# CheW minibinder design review: variants across a strand-rich face

The binder covers a face of the target built mostly from strands, with a short stretch of helix on one side and a loop on the other; greasy side chains are exposed there among acidic and polar ones. The target is the chemotaxis protein CheW, an adaptor that links bacterial chemoreceptors to the kinase CheA. The binder is a 66-residue helical minibinder. Every structure here, and every change in binding, is computed by a model that scores predicted interfaces; nothing has been measured.

Target, CheW: MTNQVAAQIDAAAAGSNQMLTFTLGDETYGVDILRVQEIRGWQPVTRIPQAPSHVLGVLNLRGSIVPIVDLRMRFNLQHAEYTPLTVIIVLSVQSPIGRRDFGVVVDGVSDVIDVAANDVKPAPEFGAHVSTEFIEGLAAVSGRMVMLLDIDQLIGADVTGVALNPAA

Starting design: DRMYEFFQIAKGMQRSGGKNLEKYYRQAQRLLEEMEREVETPSEDQRLRIARRLARLFKRRIERAQ

In the starting design, helices 1 and 3 make the contacts. From helix 1, Phe7 lies against target residues Ile33, Val36, Gln37, Glu38 and Ile39, flanked by Met3, Tyr4, Lys11 and Gln14. From helix 3, Pro42 and Ser43 meet the target loop at Pro84 and Leu85, Gln46 reaches Leu85 and Val109, and Ile50, Arg53, Leu54 and Leu57 run along target residues Leu20, Val109, Asp111, Val112, Ile33 and Gln18. This design is the current lead until a variant replaces it.

1. Tyr4→Phe/Gln8→Lys/Ser43→Ala. In the binder, Tyr4 packs against target Glu38 and Arg62, Gln8 only grazes Gln37, and Ser43 pairs backbone to backbone with Pro84 while its side chain rests on Leu85. Note: the three replacements together are expected to weaken the complex with the target. Phe4 keeps both of its neighbors and Ala43 keeps the backbone hydrogen bond, but the packing on Leu85 is gone, probably because alanine is too small to maintain it. Lys8 finds no lasting partner, and Met3 and Phe7 each lose a contact, with target Ile39 and Glu38 respectively. The starting design remains the lead.

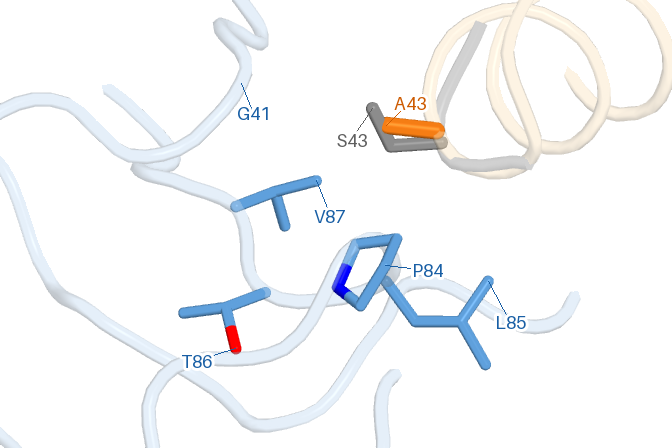
Close-up of Ser43→Ala, with the old side chain in gray, the new one in orange and target residues, including Pro84 and Leu85, in blue. In every panel, a dashed line is a polar contact in that particular model; the text goes by what most predictions agree on, which may be fewer bonds.

2. Tyr4→Trp/Phe7→Val/Pro42→Met. Tyr4 sits on target Glu38 and Arg62, Phe7 covers the patch from Ile33 to Ile39, and Pro42 rests on Pro84 and Leu85. The variant's predicted binding to the target falls far below that of the current lead. The model finds no placement it trusts, so there are no new contacts to read. Valine is much smaller than phenylalanine and may fill the helix 1 patch poorly, but the other two replacements could share the blame. The lead is unchanged.

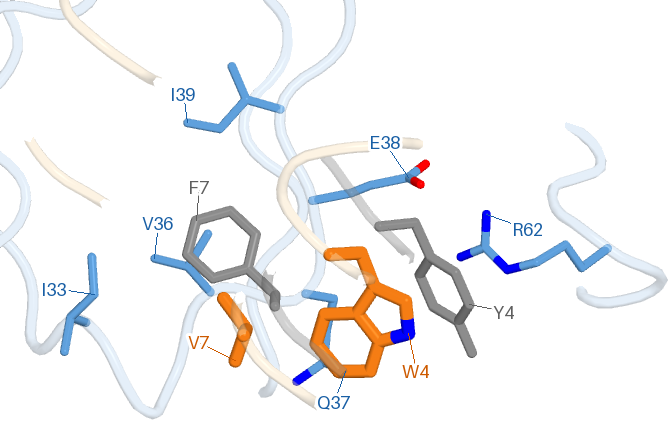
Close-up of Phe7→Val and Tyr4→Trp, laid onto the earlier design's pose, with target residues Ile33, Val36, Glu38 and Arg62 among those drawn.

3. Phe7→Leu/Ile50→Val/Leu57→Phe. Phe7 covers target residues Ile33, Val36, Gln37, Glu38 and Ile39; Ile50, midway along helix 3, touches Leu20, Val109, Asp111 and Val112; Leu57, farther along, reaches only Gln18. Seemingly, the variant's predicted affinity for the target is higher than that of the current lead. Leu7 holds Ile33, Val36 and Glu38, and Val50 keeps its three hydrophobic neighbors. Phe57 now touches Val112 and Asp114 as well as Gln18, plausibly because its larger ring covers more surface. The gain belongs to the set, not to any one replacement. This variant becomes the current lead.

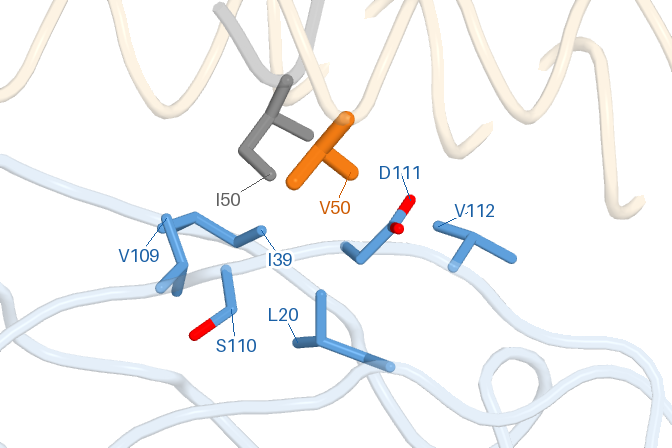
Close-up of Ile50→Val, with target residues Leu20, Val109, Asp111 and Val112 among those drawn.

4. Leu7→Val/Ser43→Gln. Leu7 packs against target Ile33, Val36 and Glu38, while Ser43 holds its backbone hydrogen bond to Pro84 and touches Leu85. Note: this pair is expected to weaken the complex with the target by a wide margin. No reliable pose emerges, so the loss cannot be divided between the two. Valine's shorter side chain may leave the Ile33 and Val36 patch underfilled. The lead stands.

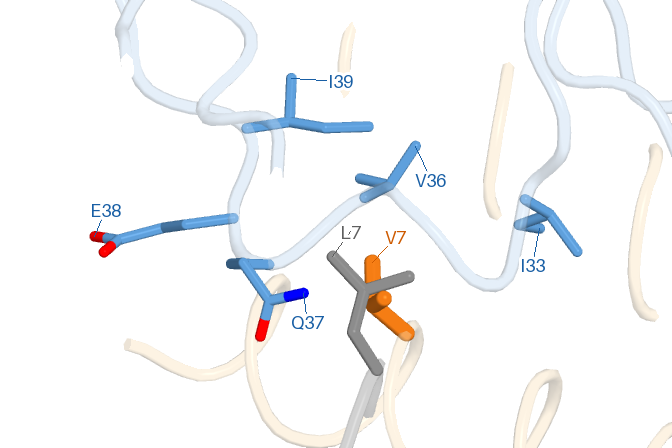
Close-up of Leu7→Val, with target residues Ile33, Val36 and Glu38 among those drawn.

5. Leu7→Ala/Arg47→Met/Phe57→Glu. Leu7 sits on target Ile33, Val36 and Glu38; Arg47, in helix 3, hydrogen-bonds to the backbone of Ile39 and packs against Ile39 and Arg40; Phe57 covers Gln18, Val112 and Asp114. The variant is predicted to bind the target far less well than the current lead. Ala7 only brushes Val36 and Gln37, and Met47 keeps Ile39 alone. Glu57 ends up near Asp114, where two negative charges likely repel. Binder Arg61 gains a salt bridge with that same Asp114, yet Val50 and Arg53 lose their packing on Val112. The lead does not change.

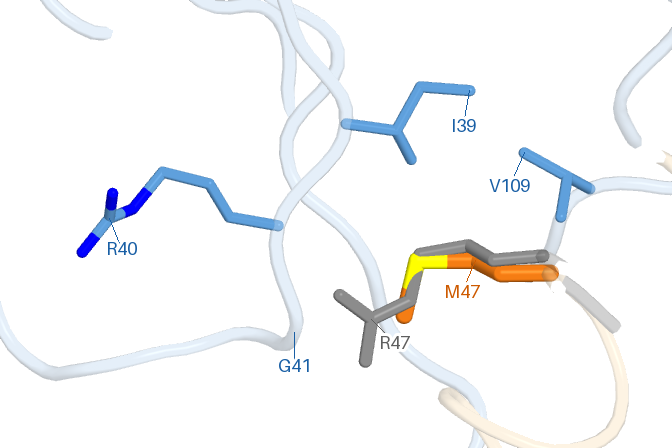
Close-up of Arg47→Met, with target residues Ile39, Arg40, Gly41 and Val109 drawn.

6. Leu7→Lys/Arg53→Gln/Arg61→Leu. Leu7 rests on target Ile33, Val36 and Glu38. Arg53 forms a salt bridge with Asp111, packs against Asp111 and Val112, and hydrogen-bonds to the backbone of Val112; Arg61 has no lasting partner. Seemingly, the variant's predicted affinity for the target is much lower than that of the current lead. The model offers no dependable arrangement. One likely reason is that glutamine, being uncharged, cannot replace the salt bridge to Asp111, though the lysine among hydrophobic neighbors may matter as much. The lead is kept.

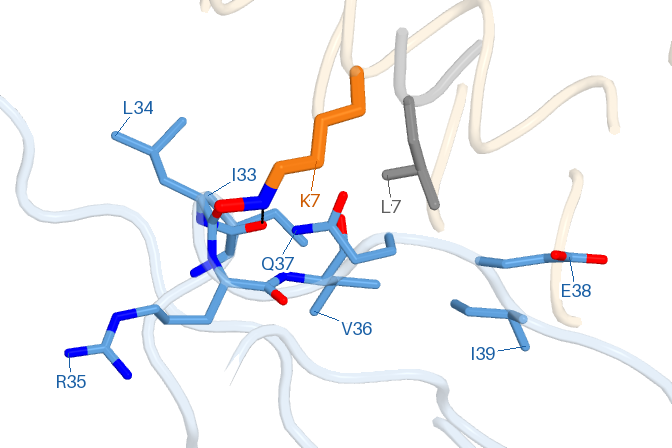
Close-up of Leu7→Lys, with target residues Ile33, Val36 and Glu38 among those drawn.

7. Tyr4→Glu/Gln46→Trp/Arg60→His. Tyr4 packs against target Glu38 and Arg62, Gln46 packs against Leu85 and Val109 and hydrogen-bonds to the backbone of Val109, and Arg60 touches nothing steadily. Note: the combination is expected to weaken the complex with the target severely. The whole pose shifts. Trp46 moves to Ile39, Arg40, Gly41 and Val87, Glu4 scarcely meets Arg62, and His60 stays idle. Met3 loses Ile39 and Pro42 loses Pro84, although Leu7 gains Ile39 and Arg61 pairs with Asp114. Tryptophan is probably too bulky for glutamine's place. The lead remains as it was.

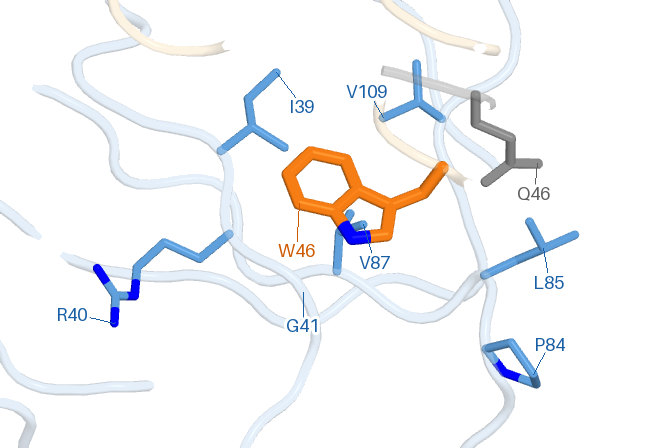
Close-up of Gln46→Trp, with target residues Ile39, Leu85, Val87 and Val109 among those drawn.

8. Leu7→Phe/Gln46→Phe/Arg53→Ile. Leu7 covers target Ile33, Val36 and Glu38, Gln46 serves Leu85 and Val109, and Arg53 bonds to Asp111 and to the backbone of Val112. The variant's predicted binding to the target drops far below that of the current lead. Again the pose moves. Phe7 trades Glu38 for Ile39, and Phe46 lands on Ile39, Arg40, Gly41 and Val87. Ile53 still packs against Asp111 and Val112 but, having no charge, cannot form the salt bridge, a likely part of the loss. Pro42 leaves both Pro84 and Leu85. New hydrogen bonds from Lys11 and Arg60 to the target backbone do not rescue the prediction. The lead holds.

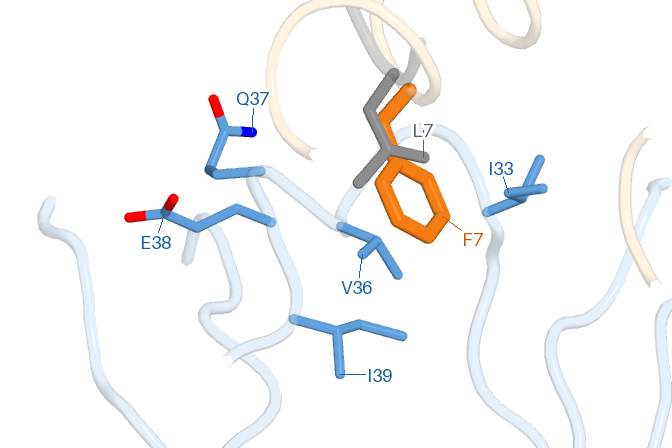
Close-up of Leu7→Phe, with target residues Ile33, Val36, Glu38 and Ile39 among those drawn.

9. Met3→Asn/Leu7→Pro/Pro42→Asp. Met3 packs against target Ile39, Leu7 against Ile33, Val36 and Glu38, and Pro42 against Pro84 and Leu85. Seemingly, the variant's predicted affinity for the target is far lower than that of the current lead. No pose can be trusted here. Proline inside helix 1 probably disturbs the helix itself, but the two new polar side chains also replace hydrophobic ones. The lead is retained.

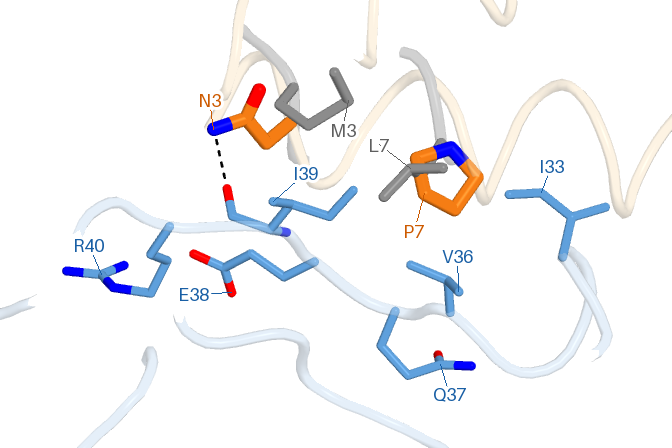
Close-up of Leu7→Pro and Met3→Asn, with target residues Ile33, Val36, Glu38 and Ile39 among those drawn.

10. Leu54→Ala/Arg60→Lys/Arg64→Ile. Leu54, in helix 3, bridges target Ile33 and Val112; Arg60 and Arg64 have no steady contact. Note: these replacements are expected to weaken the complex with the target. Ala54 keeps Val112 but loses Ile33, as its small size would suggest. Lys60 gains a salt bridge with Asp114 and Val50 adds packing on Asp111, without making up the difference; Ile64 touches nothing. The lead is not replaced.

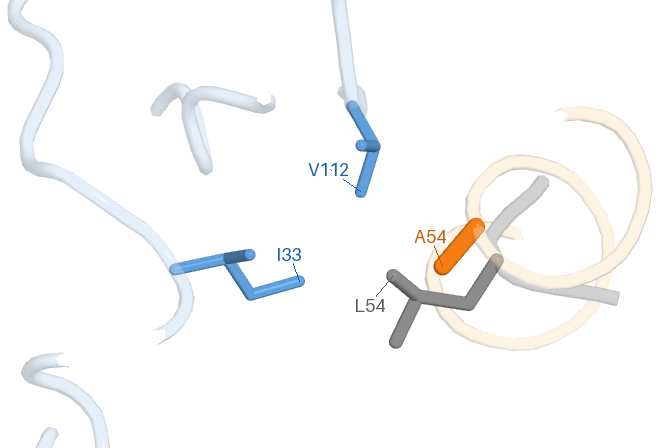
Close-up of Leu54→Ala, with target residues Ile33 and Val112 drawn.

11. Lys11→His/Arg47→Leu. Lys11, in helix 1, hydrogen-bonds to the backbone of target Val36; Arg47 does the same at Ile39 and packs against Ile39 and Arg40. The variant is predicted to bind the target better than the current lead. His11 bonds to the backbone of both Leu34 and Val36 and packs against Leu34 and Gln37, perhaps because its ring can be both polar and flat against a neighbor. Leu47 retains only the packing on Ile39, and Gln46 gains a hydrogen bond to the backbone of Leu85. The two replacements are not separated. Both carry forward in the new lead.

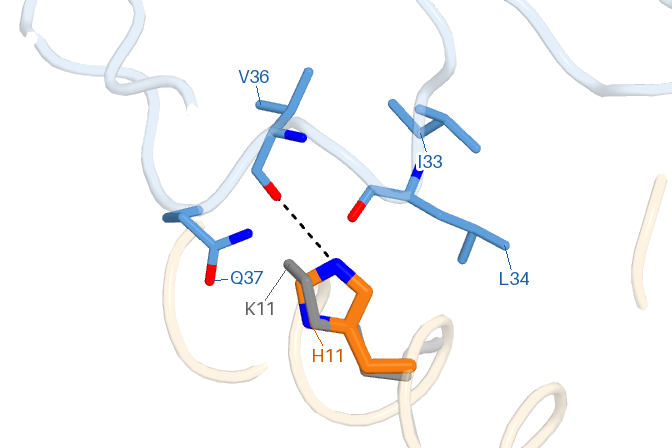
Close-up of Lys11→His, with target residues Ile33, Leu34, Val36 and Gln37 drawn.

12. Pro42→Ile/Gln46→Phe. Pro42 packs against target Pro84 and Leu85; Gln46 packs against Leu85 and Val109 and hydrogen-bonds to the backbone of both. Seemingly, the variant's predicted affinity for the target is far below that of the current lead. The model reaches no firm pose. Phenylalanine's side chain cannot form glutamine's hydrogen bonds, a probable cost, though the change at 42 is not excluded. The lead is untouched.

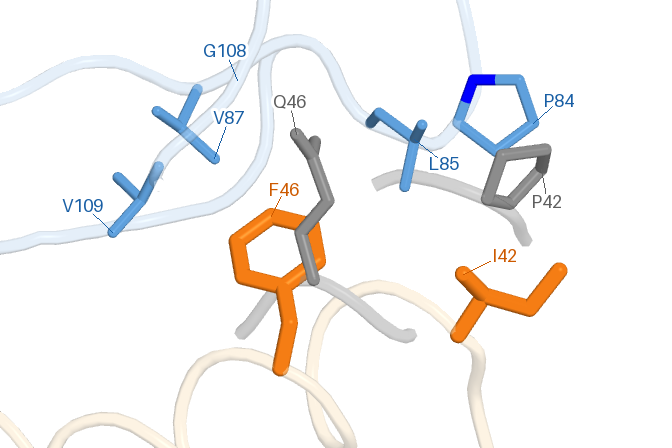
Close-up of Gln46→Phe and Pro42→Ile, with target residues Pro84, Leu85 and Val109 among those drawn.

13. Gln46→Ala/Val50→Thr/Phe57→Ile. Gln46 binds and packs at target Leu85 and Val109, Val50 sits on Leu20, Val109 and Val112, and Phe57 covers Gln18, Val112, Ile113 and Asp114. Note: the trio is expected to weaken the complex with the target greatly. Ala46 barely meets Val109, Thr50 has only faint contact with its old neighbors, and Ile57 loses Ile113 and Asp114. Leu54 also lets go of Ile33. Alanine's lack of a polar group likely explains the missing hydrogen bonds, but all three sites decline together. The lead persists.

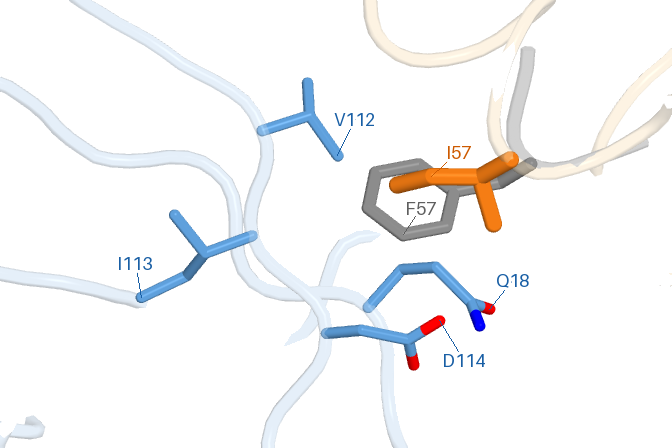
Close-up of Phe57→Ile, with target residues Gln18, Val112, Ile113 and Asp114 drawn.

14. Leu47→Pro/Arg53→Pro/Leu54→Ile. Leu47 rests on target Ile39, Arg53 forms its salt bridge with Asp111 and packs against Asp111 and Val112, and Leu54 spans Ile33 and Val112. The variant's predicted binding to the target is far poorer than the current lead's. The pose shifts: Pro47 has no steady partner, Pro53 touches only Asp111, and Ile54 keeps only Val112. Tyr4, Leu7 and Pro42 lose contacts too, while His11 and Gln14 pick up new ones. Two prolines within helix 3 probably disrupt it. The lead is unaltered.

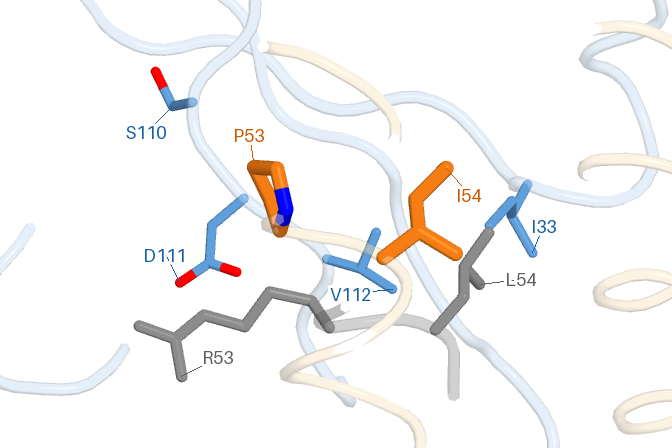
Close-up of Arg53→Pro and Leu54→Ile, with target residues Ile33, Ser110, Asp111 and Val112 drawn.

15. Leu54→Met/Phe57→Tyr. Leu54 packs against target Ile33 and Val112; Phe57 covers Gln18, Val112, Ile113 and Asp114. Seemingly, the variant's predicted affinity for the target is lower than that of the current lead. Met54 keeps both contacts, and His11 adds a hydrogen bond to the backbone of Ile33. Tyr57 keeps Gln18 and Asp114 but loses Val112 and Ile113, perhaps because its hydroxyl is less at home beside hydrophobic residues. The lead carries on.

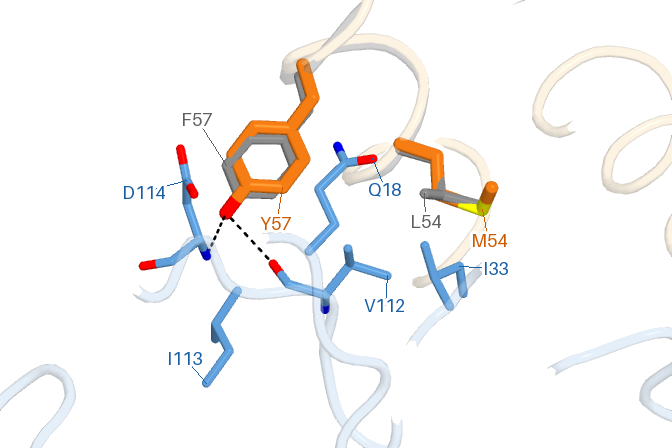
Close-up of Phe57→Tyr and Leu54→Met, with target residues Gln18, Ile33, Val112, Ile113 and Asp114 drawn.

16. Asp1→Ser/Gln29→Arg/Ile62→Val. Asp1, in the loop before helix 1, lies close to target Glu38, negative against negative. Gln29 in helix 2 and Ile62 in helix 3 have no steady contact with the target. Note: the set is expected to strengthen the complex with the target. Ser1 now hydrogen-bonds to Glu38, and removing the like charge is the likeliest benefit visible at the interface, even though Tyr4 gives up its packing on Glu38. Arg29 and Val62 still touch nothing, so any contribution from them is not explained by contacts. All three replacements enter the new lead.

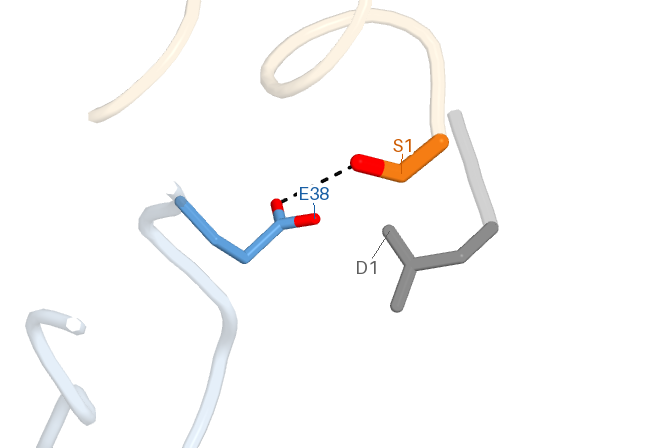
Close-up of Asp1→Ser, with target residue Glu38 drawn.

17. Gln14→Pro/Gln46→Asn/Arg61→His. Gln14, in helix 1, packs against target Leu34; Gln46 packs against Leu85 and Val109 and hydrogen-bonds to the backbone of both; Arg61 is idle. The variant is predicted to bind the target far less well than the current lead. Pro14 and His61 have no steady contact, and Asn46 scarcely reaches Leu85 and Val109, plausibly because its side chain is shorter. Leu7 loses Ile33, Arg49 loses its hydrogen bond to the backbone of Val109, and Phe57 loses Ile113. The lead stays in place.

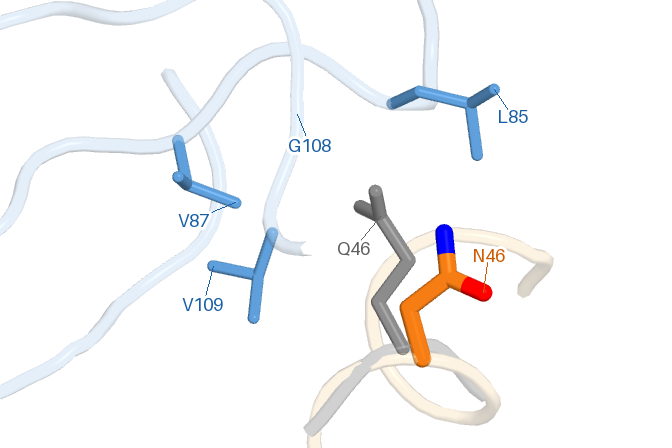
Close-up of Gln46→Asn, with target residues Leu85, Val87, Gly108 and Val109 drawn.

The best design overall is therefore the Asp1→Ser/Gln29→Arg/Ile62→Val variant, which also carries the replacements from variants 3 and 11. It is predicted to bind far better than the starting design, in a pose the model holds with confidence.

Final design: SRMYEFLQIAHGMQRSGGKNLEKYYRQARRLLEEMEREVETPSEDQLLRVARRLARFFKRRVERAQ

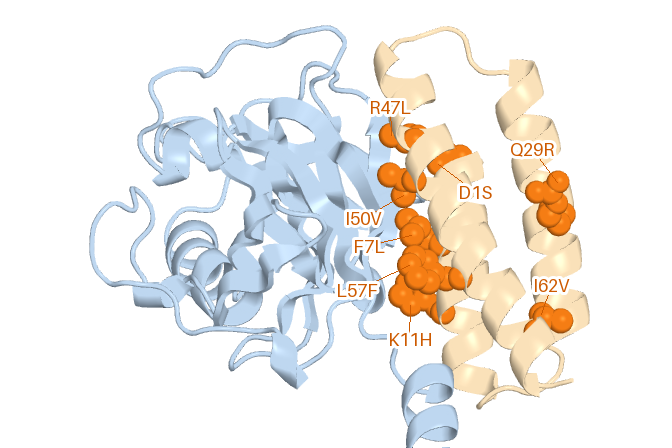
The whole final complex, with the target in pale blue, the binder in pale orange and the side chains that differ from the start shown as orange spheres.

What does this face of CheW want from a binder? The predictions favor a mid-sized hydrophobic residue at binder position 7, against target Ile33 and Val36. Leucine serves best so far; valine, alanine, lysine and proline all appear in much weaker variants, as does a return to phenylalanine, always alongside other changes. Position 54 favors leucine, which spans Ile33 and Val112, and position 50 favors valine over threonine. Position 57 favors phenylalanine, whose broad, nonpolar ring covers Gln18, Val112, Ile113 and Asp114; glutamate, isoleucine and tyrosine all come with losses.

Polar groups matter at fewer places. Glutamine at 46 is the steadiest lesson: tryptophan, phenylalanine, alanine and asparagine each accompany a large predicted loss, which suggests a need for both its length and its hydrogen bonds to the target backbone. Arginine at 53 suits Asp111, and every variant without it falls far behind. Histidine at 11 and leucine at 47 arrive together in a better design, so their separate worth is unknown. Near Glu38, a neutral, polar residue at position 1 looks preferable to an acidic one.

At the target loop, keeping Pro42 and Ser43 is the safer choice, though no variant tests either alone. The predictions also advise against proline within the contacting stretches of helices 1 and 3, negative charge near Glu38 or Asp114, and bulky aromatics at 46. A new salt bridge to Asp114 is no substitute for the hydrophobic core: it appears in several variants that are still predicted to bind less well.